# Mutating a minibinder against ketol-acid reductoisomerase

A tryptophan, one residue from the end of the target chain, is the landmark of this site. The same largely helical surface includes a phenylalanine, methionines and leucines, along with several lysines and acidic residues. It belongs to the C-terminal knotted domain of ketol-acid reductoisomerase (NADP(+)), or KARI, from Corynebacterium diphtheriae.

Target sequence: TFREETETDLFGEQVVLCGGLEHLMMKGFEVLAEAGYAPEMAYFEVLHEMKLIVDLIWEGGIENMNYSISETAELGGYVAGPRIITPEVKENMKAVLADIQSGKFVRDMVADVEAGQPELKRYREEIAAHPIEATGSKLRDLMSWV

The binder is a helical miniprotein of 86 residues, initially with no reliably predicted position on the target.

Starting sequence: MTDAERKQETIRQARIWARQLRRLIDQAGRDGSPRGRAIRRQAEYLYYKLIAALGVLLDAPDDDHESVADVQSLARQAREQVEEHL

This is the structural model for those sequences.
Amino acid sequence: TFREETETDLFGEQVVLCGGLEHLMMKGFEVLAEAGYAPEMAYFEVLHEMKLIVDLIWEGGIENMNYSISETAELGGYVAGPRIITPEVKENMKAVLADIQSGKFVRDMVADVEAGQPELKRYREEIAAHPIEATGSKLRDLMSWV
Amino acid sequence: MTDAERKQETIRQARIWARQLRRLIDQAGRDGSPRGRAIRRQAEYLYYKLIAALGVLLDAPDDDHESVADVQSLARQAREQVEEHL
């Protein structure tokens, strides 16, 4: 139904496809950079390789992706994945869905718009200031300049 | 590890990636099949690694301009090879 499409579309983009993905990448980048690895390598390992992984899942599912990578990467992913995406993350996702289903997300969004979008503008400033963005911009400039 | 040691390791790795990229492009350049396209995708990822290596070298406070120029030349050659096949 229209309601089902709207609710699942909002949920997917907020927790997985846009919101969740970008924060996972930002946190992975932060951990590597704070541990002293070169930000340029952290950017590559966390962001650029993502497309390959997603393409493999699209082509043949999660089993195909795991079959297509090294056994070391496969085992590491099985061990690390549940430690990062824990039952608490799932409970947080349920709360996001509840906000969507109850209309709370839309009401909060409308209130922000009517106030001149202070929360949206604050989030935009926070993302723009994240070191992952400066690193990415530098690498894209280098690709043009080379 | 010192800055000089890290820089030398980055240069060495960049040369390895550039050789791998050239081999992948040569291997794929006569093959328009899905296999050939997958090999070109791998070459594109190696090009990005060369760009990251160049970024690391340019951040280092060092006057070894010859080594940086070598990696820059490798990255330029890689871009040309990848663009030719994409």
């Amino acid at each position: 139904t229209f309601r089902e499409e709207t609710e699942t579309d909002l949920f997917g983009e907020q927790v997985v496809l846009c919101g969740g993905l970008e924060h996972l990448m930002m946190k992975g980048f932060e951990v590597l950079a704070e541990a002293g690895y070169a930000p340029e390598m952290a950017y590559f390992e966390v962001l650029h390789e993502m497309k390959l992984i997603v393409d493999l899942i699209w082509e043949g599912g999660i089993e195909n992706m795991n079959y297509s990578i090294s056994e070391t990467a496969e085992l590491g992913g099985y061990v690390a994945g549940p430690r990062i995406i824990t039952p608490e993350v799932k409970e947080n996702m349920k709360a996001v869905l509840a906000d969507i289903q109850s209309g709370k997300f839309v009401r909060d969004m409308v209130a922000d718009v009517e106030a001149g979008q202070p929360e949206l503008k604050r989030y935009r400033e926070e993302i723009a200031a994240h070191p992952i963005e400066a690193t990415g911009s530098k690498l894209r400039d280098l690709m043009s300049w080379v | 590890m010192t800055d000089a040691e890290r820089k030398q390791e980055t240069i060495r790795q960049a040369r390895i990636w550039a050789r791998q990229l050239r081999r992948l492009i040569d291997q794929a350049g006569r093959d328009g099949s899905p296999r050939g396209r997958a090999i070109r995708r791998q070459a594109e990822y190696l090009y990005y690694k060369l760009i990251a290596a160049l970024g690391v070298l340019l951040d280092a406070p060092d006057d070894d301009h010859e080594s940086v120029a070598d990696v820059q030349s490798l990255a330029r050659q890689a871009r040309e090879q990848v663009e030719e096949h994409l």

All structures and outcomes here reflect how a predictive model sees the interface, and none comes from an experiment. Each variant mutates the baseline, meaning the best binder design so far, and is compared with it.

## Variant 1: Gly55 to Ala, Val68 to Thr

Gly55 lies in the binder's second helix and Val68 in its third, and neither has a definable partner. The pair of mutations is predicted to be tolerated, with no real change. The binder still finds no settled position, so little can be learned about either side chain, and the starting design remains the baseline.

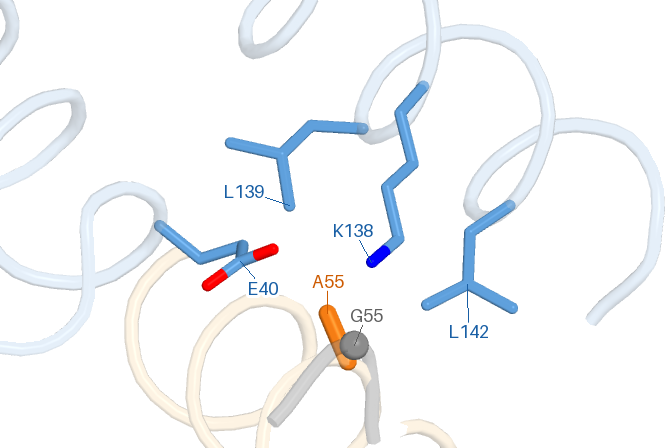
Gly55 to Ala, with the old residue in gray, the new in orange, and target Glu40, Lys138, Leu139 and Leu142 in blue. Each close-up shows one of several predicted models, with close polar atoms joined by dashes; a bond that most other predictions lack is treated as absent in the text.

## Variant 2: Lys49 to Thr, Val56 to Tyr

Both residues sit in helix 2, as yet without assignable contacts. Together the mutations are predicted to be strongly advantageous, and this variant becomes the baseline. The binder now docks, with Thr49 against target Phe44 and Tyr56 against target Ala38 and Glu40. A short, uncharged side chain plausibly suits the phenylalanine ring better than lysine does, although this comparison alone cannot divide the credit.

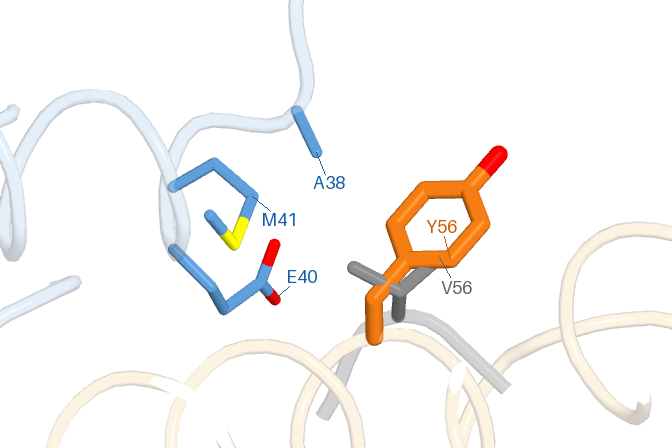
Val56 to Tyr, with target Ala38, Glu40 and Met41.

## Variant 3: Tyr45 to Phe, Asp59 to Glu

In helix 2, Tyr45 rests on target Phe44, Glu49 and Leu52, while Asp59 forms a salt bridge with target Lys138 close to the like charge of Glu40. This combination is predicted to be damaging and is dropped. The binder shifts, leaving Phe45 against target Phe44 and Glu45, though its Glu59 keeps the bridge. The tyrosine hydroxyl may suit this partly polar patch, but its loss is not tested alone.

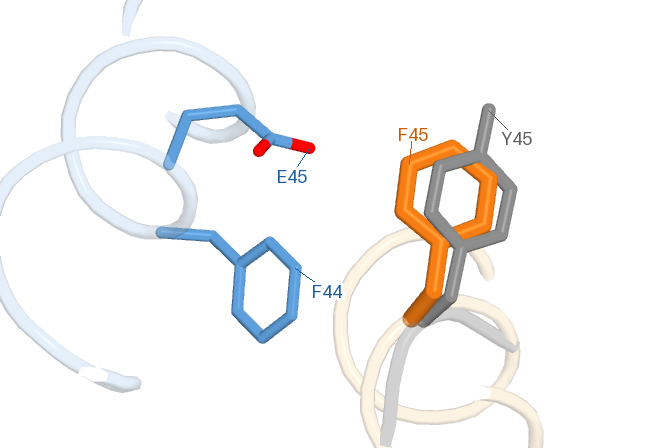
Tyr45 to Phe, with target Phe44 and Glu45 and the old binder overlaid on the new pose.

## Variant 4: Tyr56 to Val

Binder Tyr56 lies against target Ala38 and Glu40. Restoring valine is predicted to be advantageous, and the reversion is kept. Val56 touches only Glu40, which suggests that the ring is more bulk than this spot comfortably holds. The new baseline differs from the start only by Thr49, so that mutation is enough to explain the docking in variant 2.

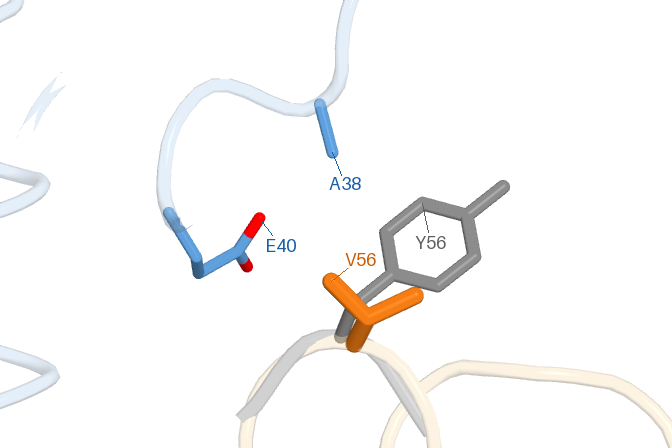
Tyr56 to Val, beside target Ala38 and Glu40.

## Variant 5: Thr49 to Lys, Ala52 to Met

Thr49 contacts target Phe44, and Ala52, one turn along helix 2, nestles against target Glu40 and Met41. The double mutation is predicted to be damaging, so the baseline stands. Lys49 still meets Phe44 and Met52 reaches it too, while binder Glu44 loses target Leu52. Either charge beside the aromatic ring or crowding at position 52 could be responsible.

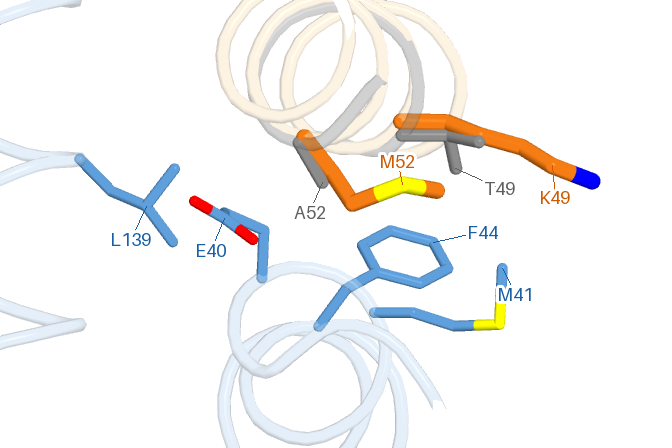
Ala52 to Met and Thr49 to Lys, with target Glu40, Met41, Phe44 and Leu139.

## Variant 6: Gly55 to Gln

Binder Gly55 makes a backbone hydrogen bond to target Lys138. Glutamine here is predicted to be severely damaging, and glycine stays. The new side chain touches target Glu40, Lys138, Leu139 and Leu142, but the hydrogen bond disappears and contacts rearrange as far away as the binder's helix 1. Glycine probably permits a close approach of the helix that a long side chain obstructs.

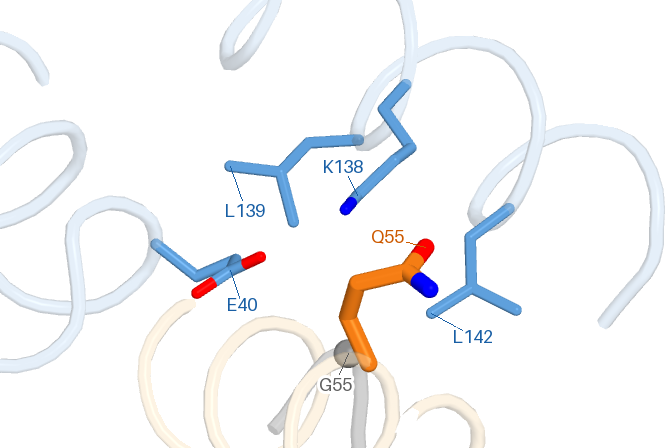
Gly55 to Gln, among target Glu40, Lys138, Leu139 and Leu142.

## Variant 7: Arg15 to Leu, Leu58 to Phe

Arg15 in helix 1 lies along target Trp145 and Val146 and hydrogen-bonds to the tryptophan's backbone. Leu58 in helix 2 meets target Leu142. Replacing both is predicted to be highly damaging, and neither change is kept. Leu15 only grazes Val146, and Phe58 scarcely reaches Leu142. Leucine lacks arginine's reach and side-chain hydrogen-bond donors, and a rigid ring may fit poorly at position 58, so both could contribute.

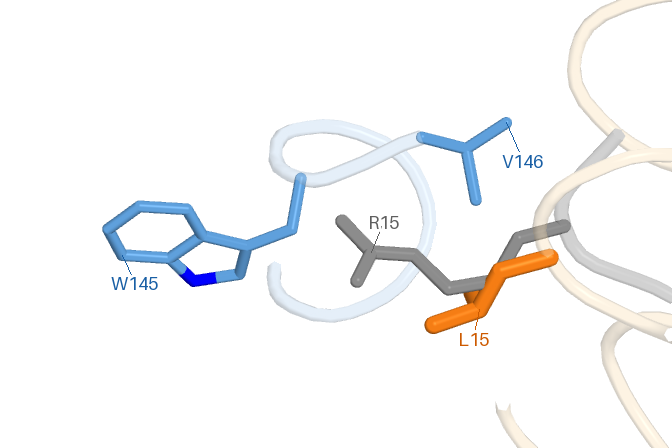
Arg15 to Leu, with target Trp145 and Val146.

## Variant 8: Ala52 to Phe, Gly55 to Met

These small helix 2 residues face the target, Ala52 at Glu40 and Met41 and Gly55 at Lys138. Enlarging them is predicted to be strongly damaging, and the baseline holds. Phe52 adds target Phe44, while Met55 trades the backbone hydrogen bond for contact with target Glu40, Lys138, Leu139 and Leu142. As in variants 5 and 6, touching more residues seems not to compensate for crowding the helix.

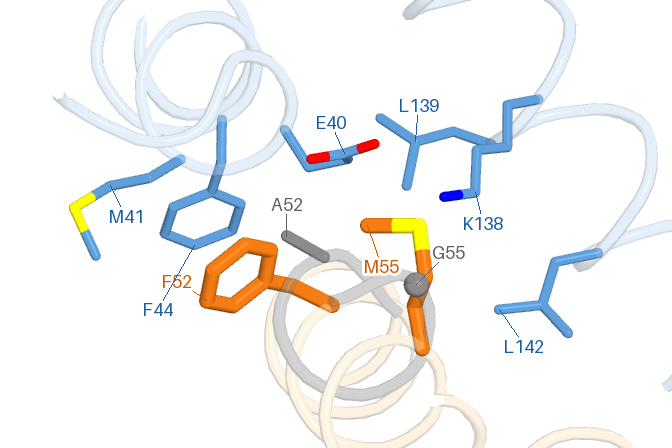
Ala52 to Phe and Gly55 to Met, with target Glu40, Met41, Phe44, Lys138, Leu139 and Leu142.

## Variant 9: Ser67 to Val

Ser67 in helix 3 has no lasting contact with the target. Valine is predicted to be tolerated but brings no gain and is not adopted. It also stays clear of the interface, which probably explains the neutral result, although binder Ala52 loses touch with target Met41.

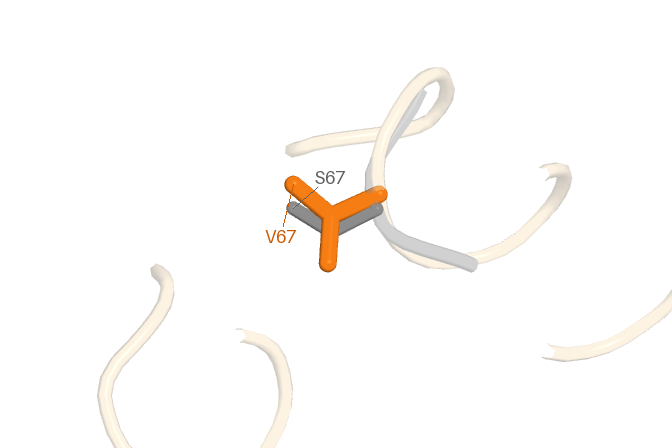
Ser67 to Val, with no target residue near enough to draw.

## Variant 10: Glu44 to Arg, Val56 to Tyr

Glu44 in helix 2 forms a salt bridge with target Lys51, touches Leu52 and lies near the like-charged Asp55. Binder Val56 meets target Glu40. The variant is predicted to be severely damaging and is discarded. The binder shifts, with Arg44 pairing with target Glu49 and hydrogen-bonding to the backbone of target Phe44, while Tyr56 has no stable partner. Charge reversal may draw the helix out of register, but tyrosine is already the poorer choice at position 56.

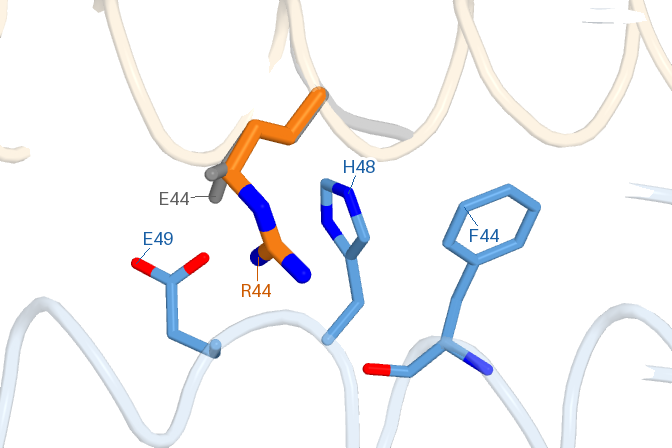
Glu44 to Arg, with target Phe44, His48 and Glu49 and the old binder overlaid on the new pose.

## Variant 11: Glu44 to Ile, Thr49 to Ile, Ala52 to Asn

Along helix 2, Glu44 engages target Lys51 and Leu52, Thr49 meets target Phe44, and Ala52 meets target Glu40 and Met41. Changing all three is predicted to be highly damaging, so none is retained. In a displaced pose, Ile44 lies on target Phe44 and His48, Ile49 just brushes Met41, and Asn52 keeps only Glu40. Binder Arg37 also loses its salt bridge with target Glu59. The disruption cannot be assigned to one mutation.

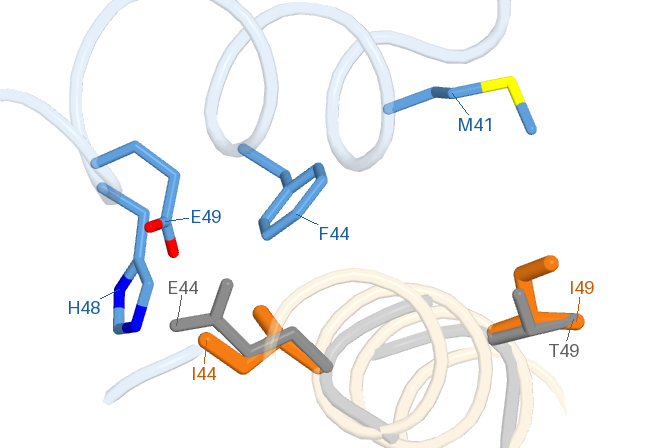
Glu44 to Ile and Thr49 to Ile, with target Met41, Phe44, His48 and Glu49 and the old binder overlaid on the new pose.

## Variant 12: Ala18 to Leu, Gly29 to Ala, Thr49 to Phe

In helix 1, Ala18 touches target Val146 and Gly29 has no regular partner. In helix 2, Thr49 touches target Phe44. This set is predicted to be advantageous, and all three mutations enter the baseline.

Phe49 spans target Met41 and Phe44, Leu18 keeps the Val146 contact, and Ala29 remains off the interface. Binder Arg15 and Ile51 both lose Val146. An aromatic ring is a natural partner for methionine and phenylalanine, but leucine may also cover the valine better, and alanine generally stabilizes a helix relative to glycine. Any of these could supply the gain.

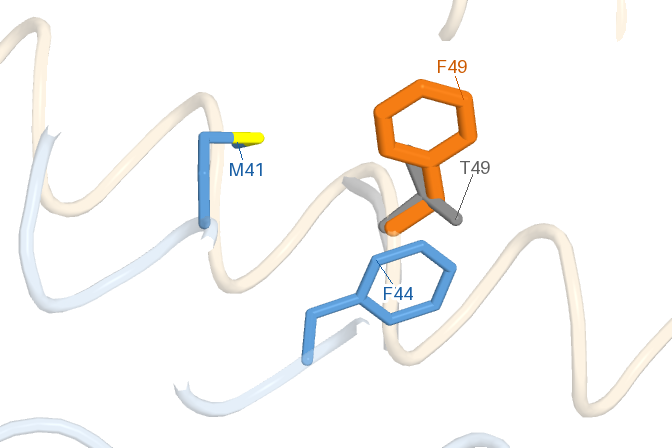
Thr49 to Phe, with target Met41 and Phe44.

## Variant 13: Asp59 to Glu

Binder Asp59 pairs with target Lys138 while lying near target Glu40. The longer acid is predicted to be tolerated, without benefit, so aspartate stays. Both charge interactions persist, which may be why little changes despite the loss of binder Gly55's hydrogen bond and binder Glu44's contact with target Leu52. The result points toward Tyr45 to Phe as the liability in variant 3, though the baselines differ.

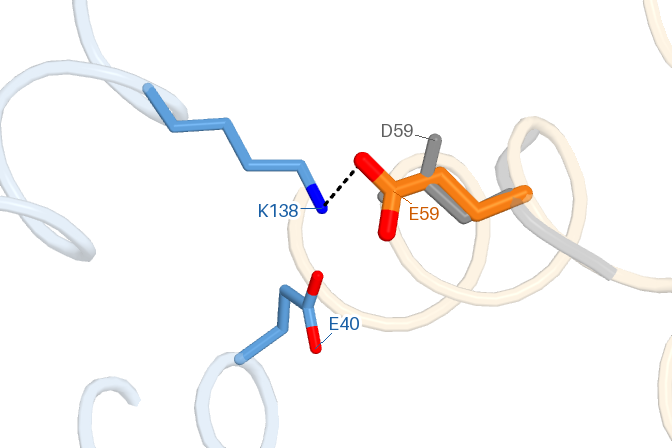
Asp59 to Glu, with target Glu40 and Lys138.

## Variant 14: Glu44 to Gln

Binder Glu44 rests on target Leu52, attracted by Lys51 and repelled by Asp55. Its neutral counterpart is predicted to be tolerated, leaving the baseline unchanged. Gln44 keeps Leu52, and binder Arg15 regains target Val146. Losing an attraction and a repulsion together may roughly cancel, so this salt bridge appears dispensable.

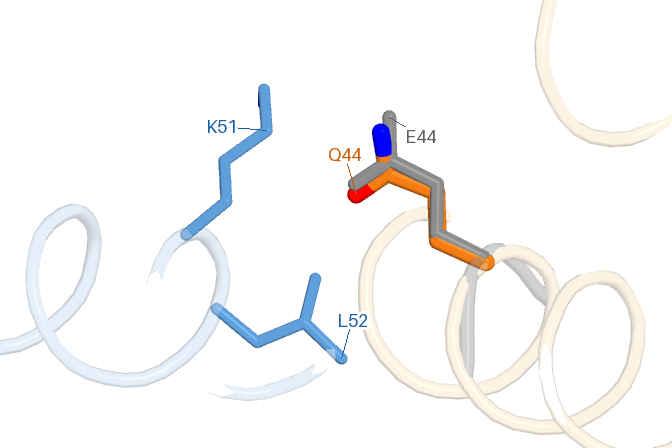
Glu44 to Gln, with target Lys51 and Leu52.

## Variant 15: Leu54 to Tyr

Leu54 in helix 2 sits against target Leu142. This single mutation is predicted to be severely damaging, and leucine is retained. Tyr54 still touches Leu142 and binder Ile51 regains target Val146, but binder Arg15 loses both its packing and its hydrogen bond with target Trp145. The larger ring probably disturbs the fit around the end of the target chain.

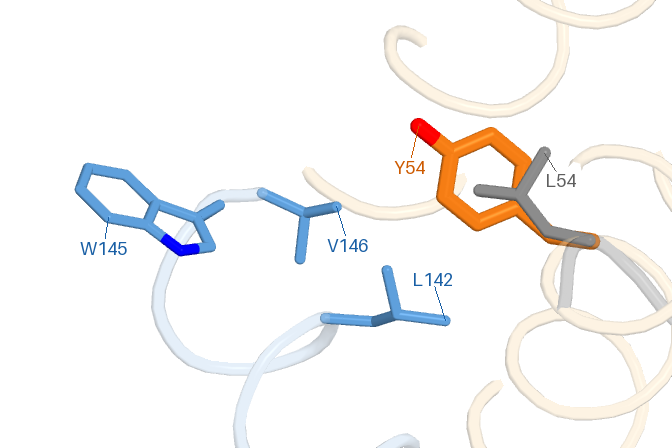
Leu54 to Tyr, with target Leu142, Trp145 and Val146.

## Variant 16: Phe49 to Lys, Asp70 to Phe, Glu83 to Arg

Phe49 covers target Met41 and Phe44, whereas Asp70 and Glu83 in helix 3 make no persistent target contact. The trio is predicted to be strongly damaging and is set aside. No dependable docking remains. Lys49 is the natural suspect, given the starting design and variant 5, but variant 5 still docks, and the helix 3 changes may also matter.

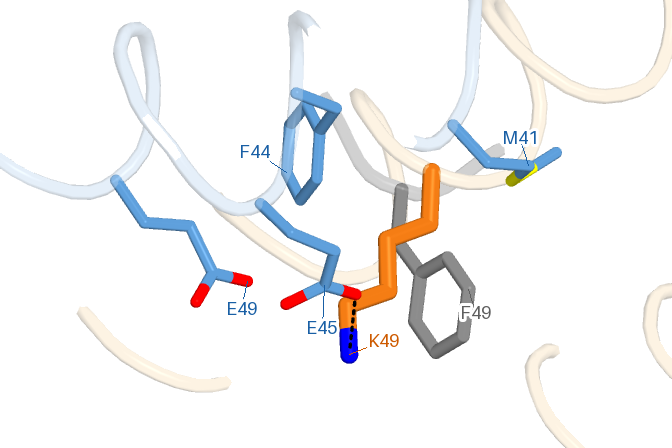
Phe49 to Lys, with target Met41, Phe44, Glu45 and Glu49.

## Variant 17: Arg22 to Ile, Ala52 to Lys, Asp59 to Glu

Arg22 in helix 1 has no consistent partner, Ala52 adjoins target Glu40 and Met41, and Asp59 pairs with target Lys138. These mutations are predicted to be highly damaging, and the baseline stands. The binder's placement becomes uncertain. Since Asp59 to Glu is tolerated alone, a long, charged lysine at the snug position 52 is a likely cause, though Ile22 cannot be excluded.

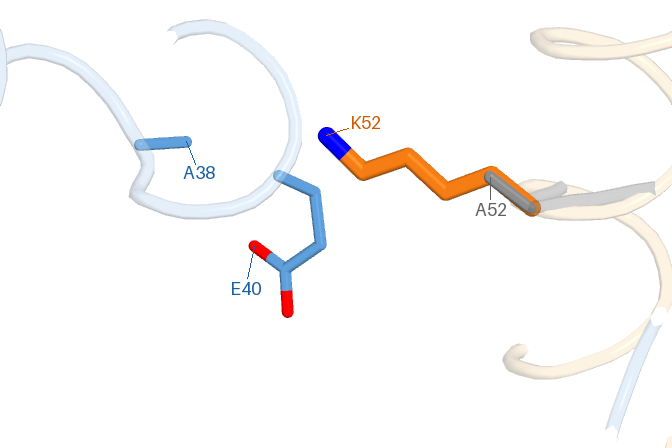
Ala52 to Lys, with target Ala38 and Glu40 and the old binder overlaid on the new pose.

## Variant 18: Leu18 to Trp, Val56 to Asn

Leu18 in helix 1 contacts target Val146, and Val56 in helix 2 contacts target Glu40. The pair is predicted to be severely damaging and is not carried forward. With no trustworthy pose, contacts cannot explain the result. Tryptophan may be too bulky, or asparagine may weaken the helix and its nonpolar packing.

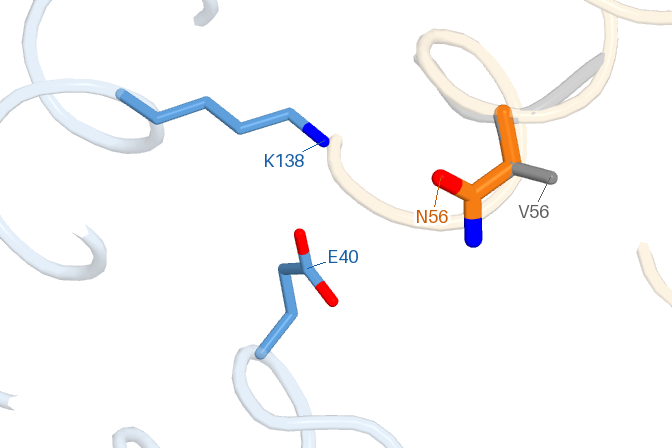
Val56 to Asn, with target Glu40 and Lys138 and the old binder overlaid on the new pose.

## The resulting design

The best design is variant 12, which differs from the start by Ala18 to Leu, Gly29 to Ala and Lys49 to Phe. Together these are predicted to be strongly advantageous, and the interface is modelled with confidence.

Final sequence: MTDAERKQETIRQARIWLRQLRRLIDQAARDGSPRGRAIRRQAEYLYYFLIAALGVLLDAPDDDHESVADVQSLARQAREQVEEHL

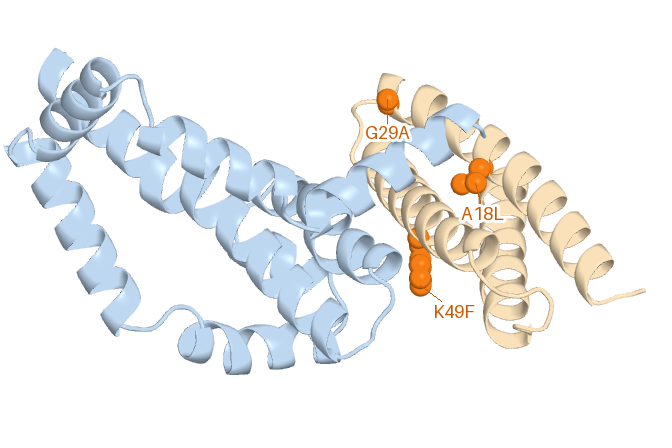
The whole final complex, with the target in pale blue, the binder in pale orange and side chains that differ from the start as orange spheres.

## What the target asks of a binder

The predictions favor a binder whose helix 2 lies close along the target's hydrophobic surface. Position 49 does best uncharged: threonine suffices for docking, and the best design places phenylalanine against target Met41 and Phe44. Binder Tyr45 and Tyr48 also meet Phe44, while Tyr47, Ile51, Leu54 and Leu58 between them cover target Leu139, Leu142 and Met143. Near target Glu40 and Lys138, small residues are favored, namely Ala52, Gly55 and Val56.

From helix 1, Arg15 holds target Trp145, and Leu18 and Arg19 cover target Val146. Binder Arg37 and Arg41 pair with target Glu59, although neither is tested by mutation. Either acid at binder position 59 serves target Lys138, and position 44 accepts glutamate or glutamine.

The clearest things to avoid are glutamine at binder position 55 and tyrosine at 54 or 56. Combined mutations also cast doubt on lysine at 49, larger residues at 52, arginine or isoleucine at 44, and the removal of Arg15 or Tyr45. On this surface, the predictions favor preserving the close fit of the helix over adding bulk to reach more target residues.